Side-chain changes in a minibinder against ribosomal protein bS6

The binder covers a face of the small ribosomal subunit protein bS6 from Chlorobiaceae that is made of β-strands, bordered by a loop and a helix. This surface mixes hydrophobic side chains with charged groups and accessible backbone.

Target sequence: METNKLYECTLIIDGGLQDEAIAAAMALVQRVITEKGGSISSVLEIGRRKTAYPIKKKTIGYYAHIEFTAATSVIAEVEKVIRYEEDLLRYLIIHLTSALLEMRKRVEKYSVVIGSPEDSALAEAAAASDTVAK

Starting design, a helical minibinder of 81 residues: NNFTAEEAVSIMMASMERYMTESEFEYFQGFFSYLGEVLDEKSEKEIIKMFEEALKESGAEDKEKLMEKFKQILGKLKAMQ

Predicted starting complex, target first:
Amino acid sequence: METNKLYECTLIIDGGLQDEAIAAAMALVQRVITEKGGSISSVLEIGRRKTAYPIKKKTIGYYAHIEFTAATSVIAEVEKVIRYEEDLLRYLIIHLTSALLEMRKRVEKYSVVIGSPEDSALAEAAAASDTVAK
Amino acid sequence: NNFTAEEAVSIMMASMERYMTESEFEYFQGFFSYLGEVLDEKSEKEIIKMFEEALKESGAEDKEKLMEKFKQILGKLKAMQ
Repeated sequence: METNKLYECTLIIDGGLQDEAIAAAMALVQRVITEKGGSISSVLEIGRRKTAYPIKKKTIGYYAHIEFTAATSVIAEVEKVIRYEEDLLRYLIIHLTSALLEMRKRVEKYSVVIGSPEDSALAEAAAASDTVAK
Repeated sequence: NNFTAEEAVSIMMASMERYMTESEFEYFQGFFSYLGEVLDEKSEKEIIKMFEEALKESGAEDKEKLMEKFKQILGKLKAMQ
């Protein structure tokens, strides 16, 4: 039985697009993840930000993070599809361990009310992701 | 579908920011700027050494975990070039 792991997909979408096109790109990535067998656990939309460097000559990106659980084989299938999406300037999918979630809580980058159920659910999912049979 | 060193560094910064305090992220801006200039010229091992040196001076609390995160991202970016 293949164990599901927690992943974080960081997205930079063309920030010069209208809101409807940005929403469509966000929806596309989420749909591809679920159609390939993943399960979305969290979506954090940062919004439009100035890029540190131009990306494909664009200076404004729409930044977002999608957290999801999936079997490792799903990652390659998702990447195959989204790598050719023209409105998605860049993406990066990494494995989220419980150590990474712990670090994220310490930095308090996104203010969270103490005792938030969402943070507890994510920590539990990450702990399950770290449990790997030898 | 290849992307430039600057584009690679931009997505790396977005991902790393979630795992750094504001002061840590500010400290590393010089490193990220330089990385954008040399990513295509230097090997993965050379770049890891550069990050390790910057990390020693950073005062970051979780240096080992940050290094593991950096290596994961760098490996993906080099494979995508």

All structures and binding effects described here come from computation, not from experiment. Each trial makes one mutation in the parent, meaning the best design up to that point, and is compared with it.

Trial 1. What happens with arginine in place of Lys76, in the binder's helix 4? Result: Computed binding is about the same, and the parent stays. Both side chains form a salt bridge with target Glu79, rest on Leu92 and hydrogen-bond to the backbone of Ile93. One long, positive side chain appears able to replace the other.

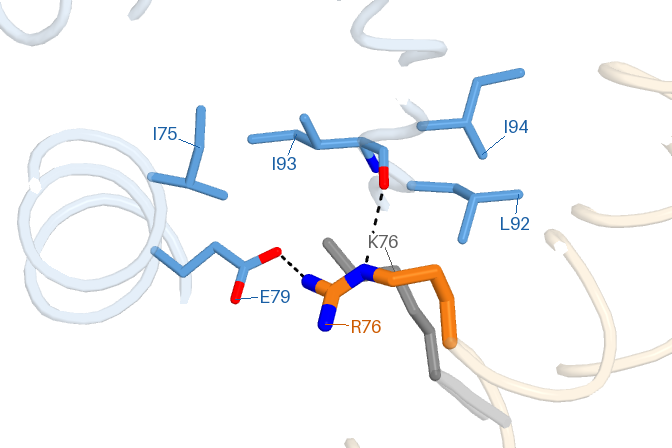
Arginine (orange) in place of binder Lys76 (gray), with target residues including Glu79, Leu92 and Ile93 in blue. The close-ups each come from a single predicted structure, whose polar contacts are dashed; the text follows the consensus of the predictions, so the two can differ.

Trial 2. How does alanine fare in place of Lys65, in helix 4? Result: It comes out far ahead in the prediction and is carried forward. Alanine keeps the lysine's contacts with target Ala99 and Met103 but gives up a salt bridge with Glu102, while binder Met80 loses contact with target Tyr91. The mutation also removes a positive charge close to target Arg106, and relief of that repulsion may outweigh the losses.

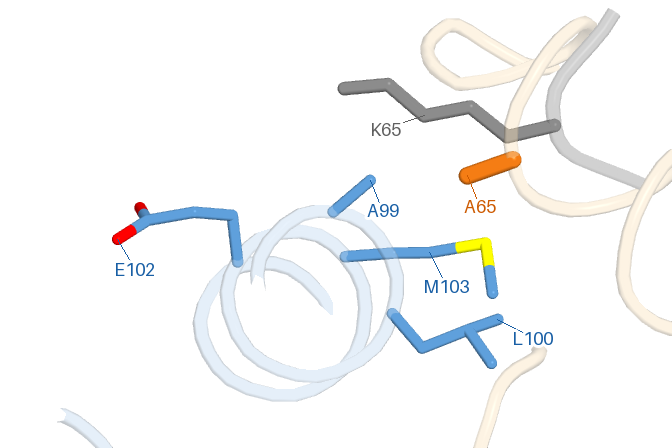
Alanine in place of binder Lys65, with target Ala99, Glu102 and Met103.

Trial 3. What about glycine in place of the new Ala65? Result: The modelled interface deteriorates, so alanine stays. Its methyl group sits against target Ala99 and Met103, whereas glycine only grazes Leu100 and Met103. Lost packing and glycine's weak tendency to form helices could both contribute.

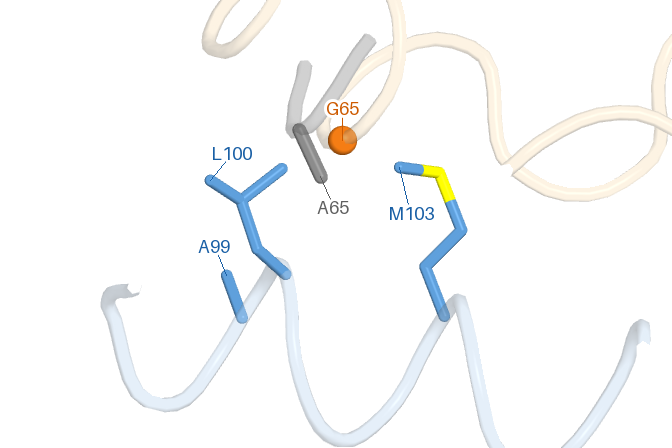
Glycine in place of binder Ala65, with target Ala99, Leu100 and Met103.

Trial 4. What does valine do in place of Tyr19, in helix 1? Result: The variant is predicted to bind worse and is set aside. Tyrosine lies against target Glu8, Leu100, Met103 and Arg104, hydrogen-bonding to both charged residues. Valine reaches only Met103. Several other contacts rearrange too, but the likeliest cost is the space left empty by the ring and its hydroxyl.

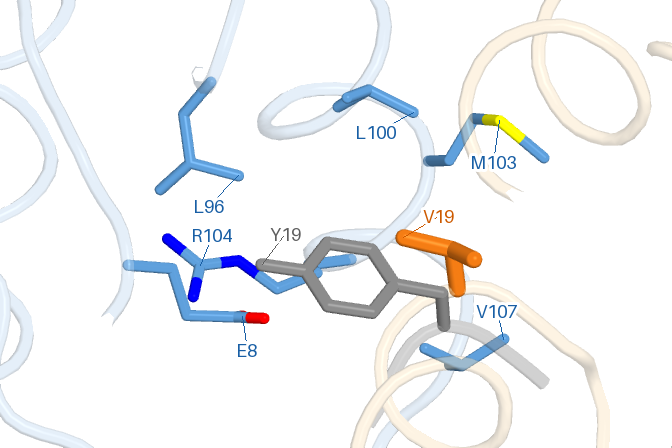
Valine in place of binder Tyr19, with target Glu8, Leu100, Met103 and Arg104.

Trial 5. What follows from glutamate in place of Ser10, in helix 1? Result: Computed binding goes up, and this design becomes the parent. Serine touches target Ile55 and hydrogen-bonds to the backbone of Tyr53. Glutamate extends along Thr51, Ala52 and Ile55, bonding to the Ala52 backbone and to Tyr63. Its reach probably secures this target loop better, even though binder Val9 and Met13 lose their contacts there.

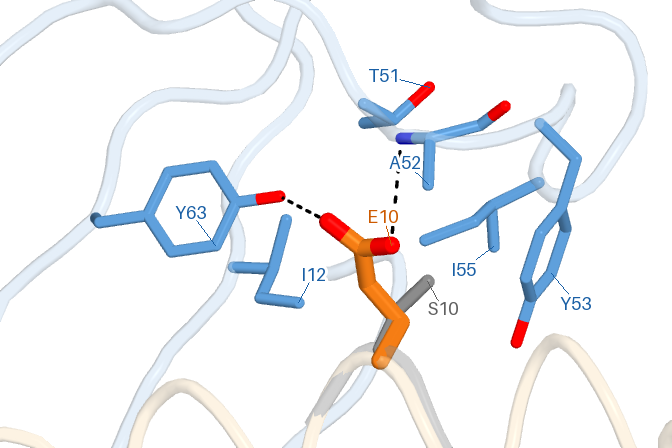
Glutamate in place of binder Ser10, with target Thr51, Ala52, Tyr53, Ile55 and Tyr63.

Trial 6. How does lysine compare in place of Arg18, in helix 1? Result: It comes out behind in the prediction, and arginine remains. Lysine preserves the salt bridges with target Glu8 and Glu67 and the contacts with His65 and Arg104, but loses Leu44. Binder Asn2 gains a backbone hydrogen bond to target Arg90. Since the charge is unchanged, arginine's broad, flat end seems to matter.

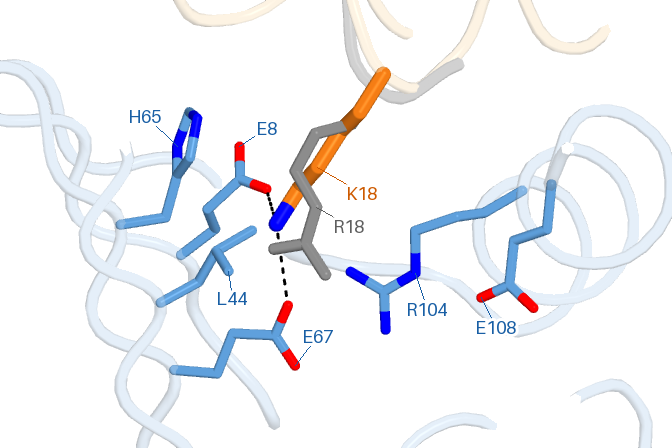
Lysine in place of binder Arg18, with target Glu8, Leu44, His65 and Glu67.

Trial 7. What is the effect of methionine in place of Lys76? Result: This mutation is predicted to destabilize the complex and is dropped. Methionine still lies on target Leu92 and Ile93, but makes neither the salt bridge with Glu79 nor the hydrogen bond to the Ile93 backbone. Together with trial 1, this suggests that the charged tip contributes as well as the carbon chain.

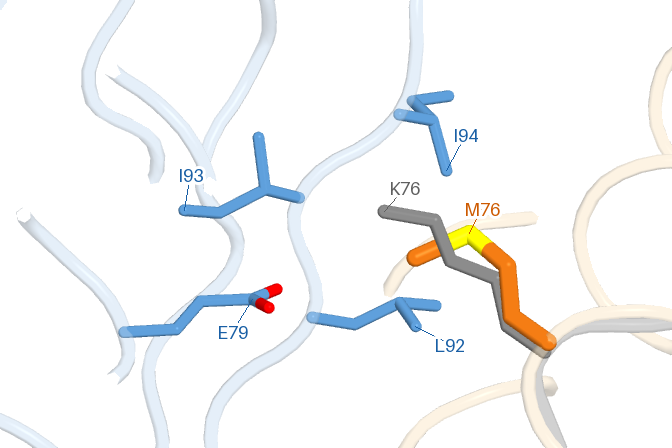
Methionine in place of binder Lys76, with target Glu79, Leu92 and Ile93.

Trial 8. What happens with glutamate in place of Ile11, in helix 1? Result: Computed binding goes down, so isoleucine is kept. It nestles among target Thr10, Ile12, Arg90, Tyr91 and Leu92. Glutamate loses the first two, while gaining a salt bridge with Arg90 and hydrogen bonds to the backbone of Tyr91 and Leu92. These apparently cannot repay the lost packing and the cost of drawing a charge out of water.

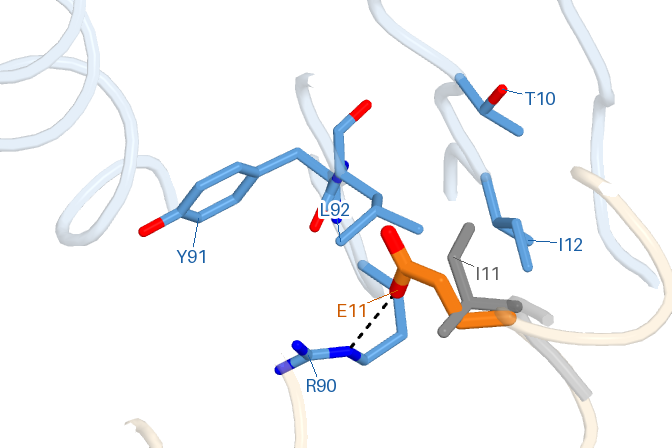
Glutamate in place of binder Ile11, with target Thr10, Ile12, Arg90, Tyr91 and Leu92.

Trial 9. How does lysine fare in place of Leu66, in helix 4? Result: The two come out about level in the prediction, and leucine stays. Each contacts target Met103, so the carbon stretch of lysine can presumably supply what leucine does here.

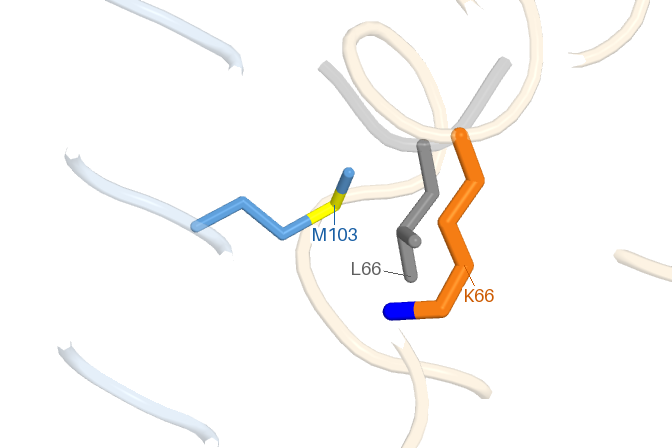
Lysine in place of binder Leu66, with target Met103.

Trial 10. What does asparagine do in place of Glu68, in helix 4? Result: Computed binding hardly moves, and the parent is retained. Glutamate only brushes target Thr97, and asparagine has no lasting contact with the target. The position appears to lie outside the working interface.

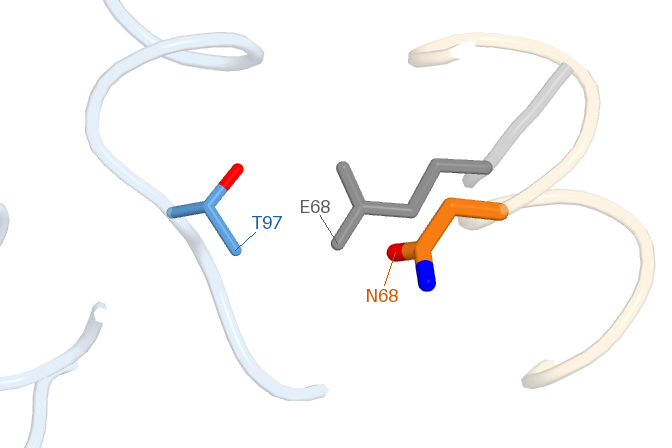
Asparagine in place of binder Glu68, with target Thr97.

Trial 11. What about leucine in place of Lys69, in helix 4? Result: The modelled interface improves, and leucine is carried forward. It keeps the contact with target Leu100 but loses Ile94 and a salt bridge with Glu8. Meanwhile binder Ile73 picks up target Ile94, and binder Arg18 lets go of target Leu44. A nonpolar side chain may suit this hydrophobic patch better, especially as Glu8 has other partners in binder Arg18 and Tyr19.

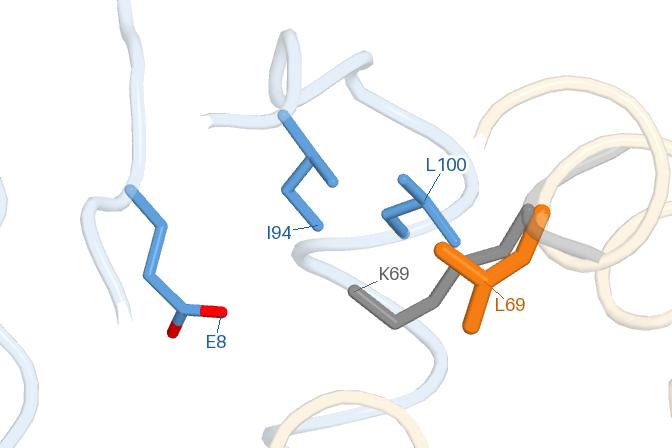
Leucine in place of binder Lys69, with target Glu8, Ile94 and Leu100.

Trial 12. In this newer parent, how does arginine compare in place of Lys76? Result: It is again predicted to bind about equally well, and lysine remains. Both touch target Leu92 and Ile93 and hydrogen-bond to the Ile93 backbone. Neither now forms a salt bridge with Glu79, which suggests that the backbone bond is the more consistent feature.

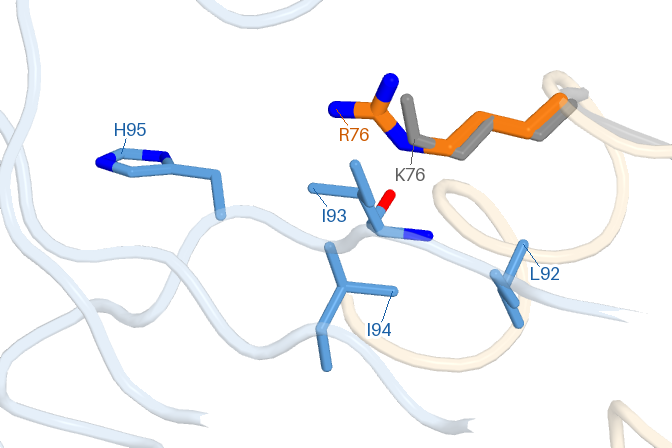
Arginine in place of binder Lys76, with target Leu92, Ile93, Ile94 and His95.

Trial 13. What follows from tryptophan in place of Ile73, in helix 4? Result: The design is predicted to bind far worse and is discarded. Isoleucine contacts target Leu92 and Ile94, tryptophan only Leu92, although binder Ala65 and Leu69 gain contacts with target Ala99 and Ile94 respectively. The bulky ring may fit poorly, but the contacts alone do not explain so large a drop.

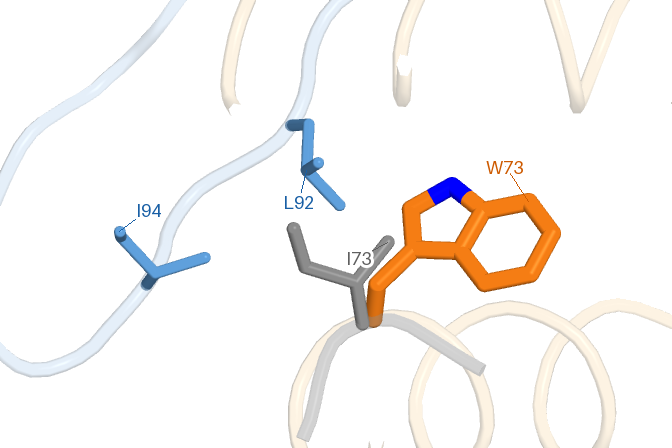
Tryptophan in place of binder Ile73, with target Leu92 and Ile94.

Trial 14. What is the effect of methionine in place of Phe3, in the loop before helix 1? Result: The mutation is predicted to stabilize the complex and joins the parent. Both residues lean on target Arg90, so the contacts leave the gain unexplained. Flexible methionine may simply settle more easily along the arginine.

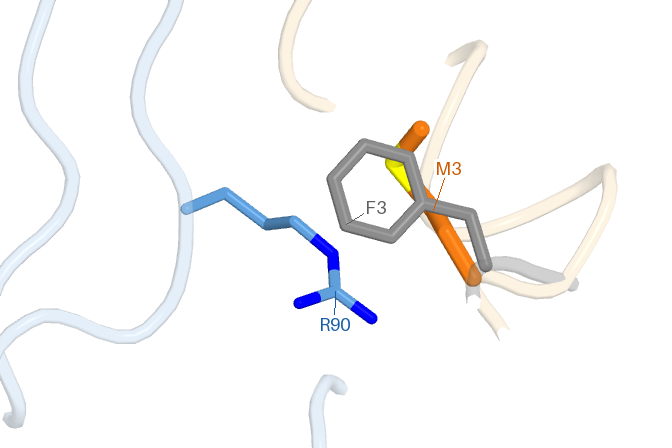
Methionine in place of binder Phe3, with target Arg90.

Trial 15. How does tyrosine fare in place of the new Met3? Result: The modelled interface is about as good as before, and methionine stays. Tyrosine keeps the contact with target Arg90 and adds a hydrogen bond to the Tyr91 backbone. Other contacts appear elsewhere, while binder Ile11 loses target Arg90. Since this ring matches methionine, an aromatic side chain is not in itself a drawback here.

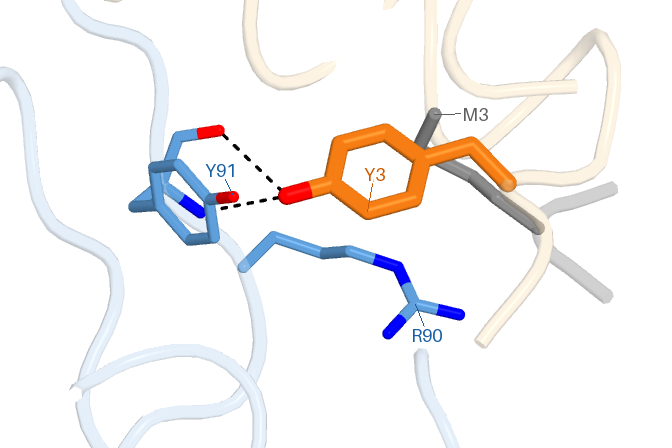
Tyrosine in place of binder Met3, with target Arg90 and Tyr91.

Trial 16. What happens with glutamate in place of Ala65? Result: Computed binding is essentially unchanged, and alanine is kept. Both touch target Met103. Elsewhere, binder Tyr19 gains a hydrogen bond to target Arg104, and binder Gln72 loses packing against target His95. A longer side chain is thus tolerated, which points to charge more than size as lysine's handicap in trial 2.

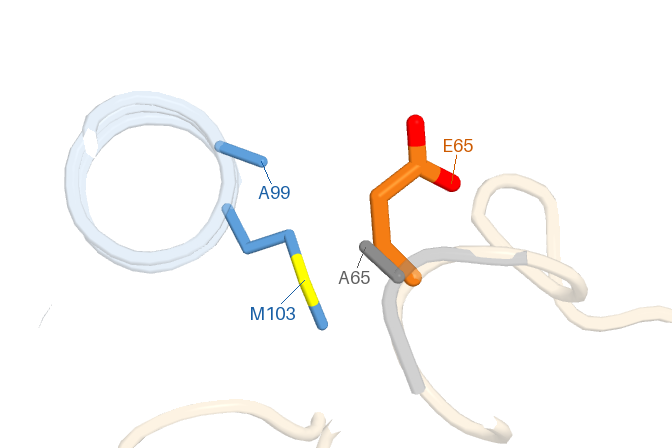
Glutamate in place of binder Ala65, with target Ala99 and Met103.

The best design overall is the one from trial 14, combining Met3, Glu10, Ala65 and Leu69. It is predicted to bind far better than the starting design, and its interface is modelled with confidence.

Final sequence: NNMTAEEAVEIMMASMERYMTESEFEYFQGFFSYLGEVLDEKSEKEIIKMFEEALKESGAEDKEALMELFKQILGKLKAMQ

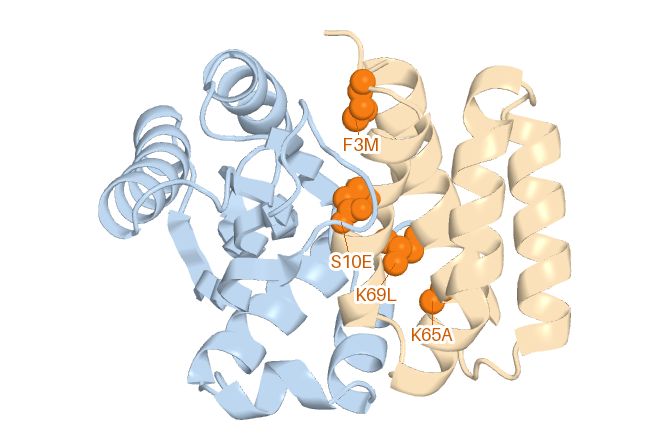
The whole final complex, with the target in pale blue, the binder in pale orange and the side chains that differ from the start as orange spheres.

The predictions favor a binder that meets this target with two helices, each mixing close packing with polar bonds. On helix 1, they prefer glutamate at position 10 to reach the target's loop backbone and Tyr63, and hydrophobic isoleucine at 11 against the strands. Arginine at 18 pairs with target Glu8 and Glu67, and tyrosine at 19 spans the gap between Glu8 and the target's helix.

On helix 4, they favor alanine or glutamate at 65 beside target Met103, and medium-sized aliphatic residues at 69 and 73 over target Leu100, Leu92 and Ile94. Position 76 does best with lysine or arginine, which can donate a hydrogen bond to the backbone of target Ile93. There is more freedom at binder positions 66 and 68, and either methionine or tyrosine serves at loop position 3.

The same predictions argue against lysine or glycine at 65, glutamate at 11, lysine at 18 or 69, a short side chain such as valine at 19, a nonpolar tip at 76 and especially tryptophan at 73. Added salt bridges are an unreliable guide on this surface, where the fit of a side chain to its surroundings appears to count for more.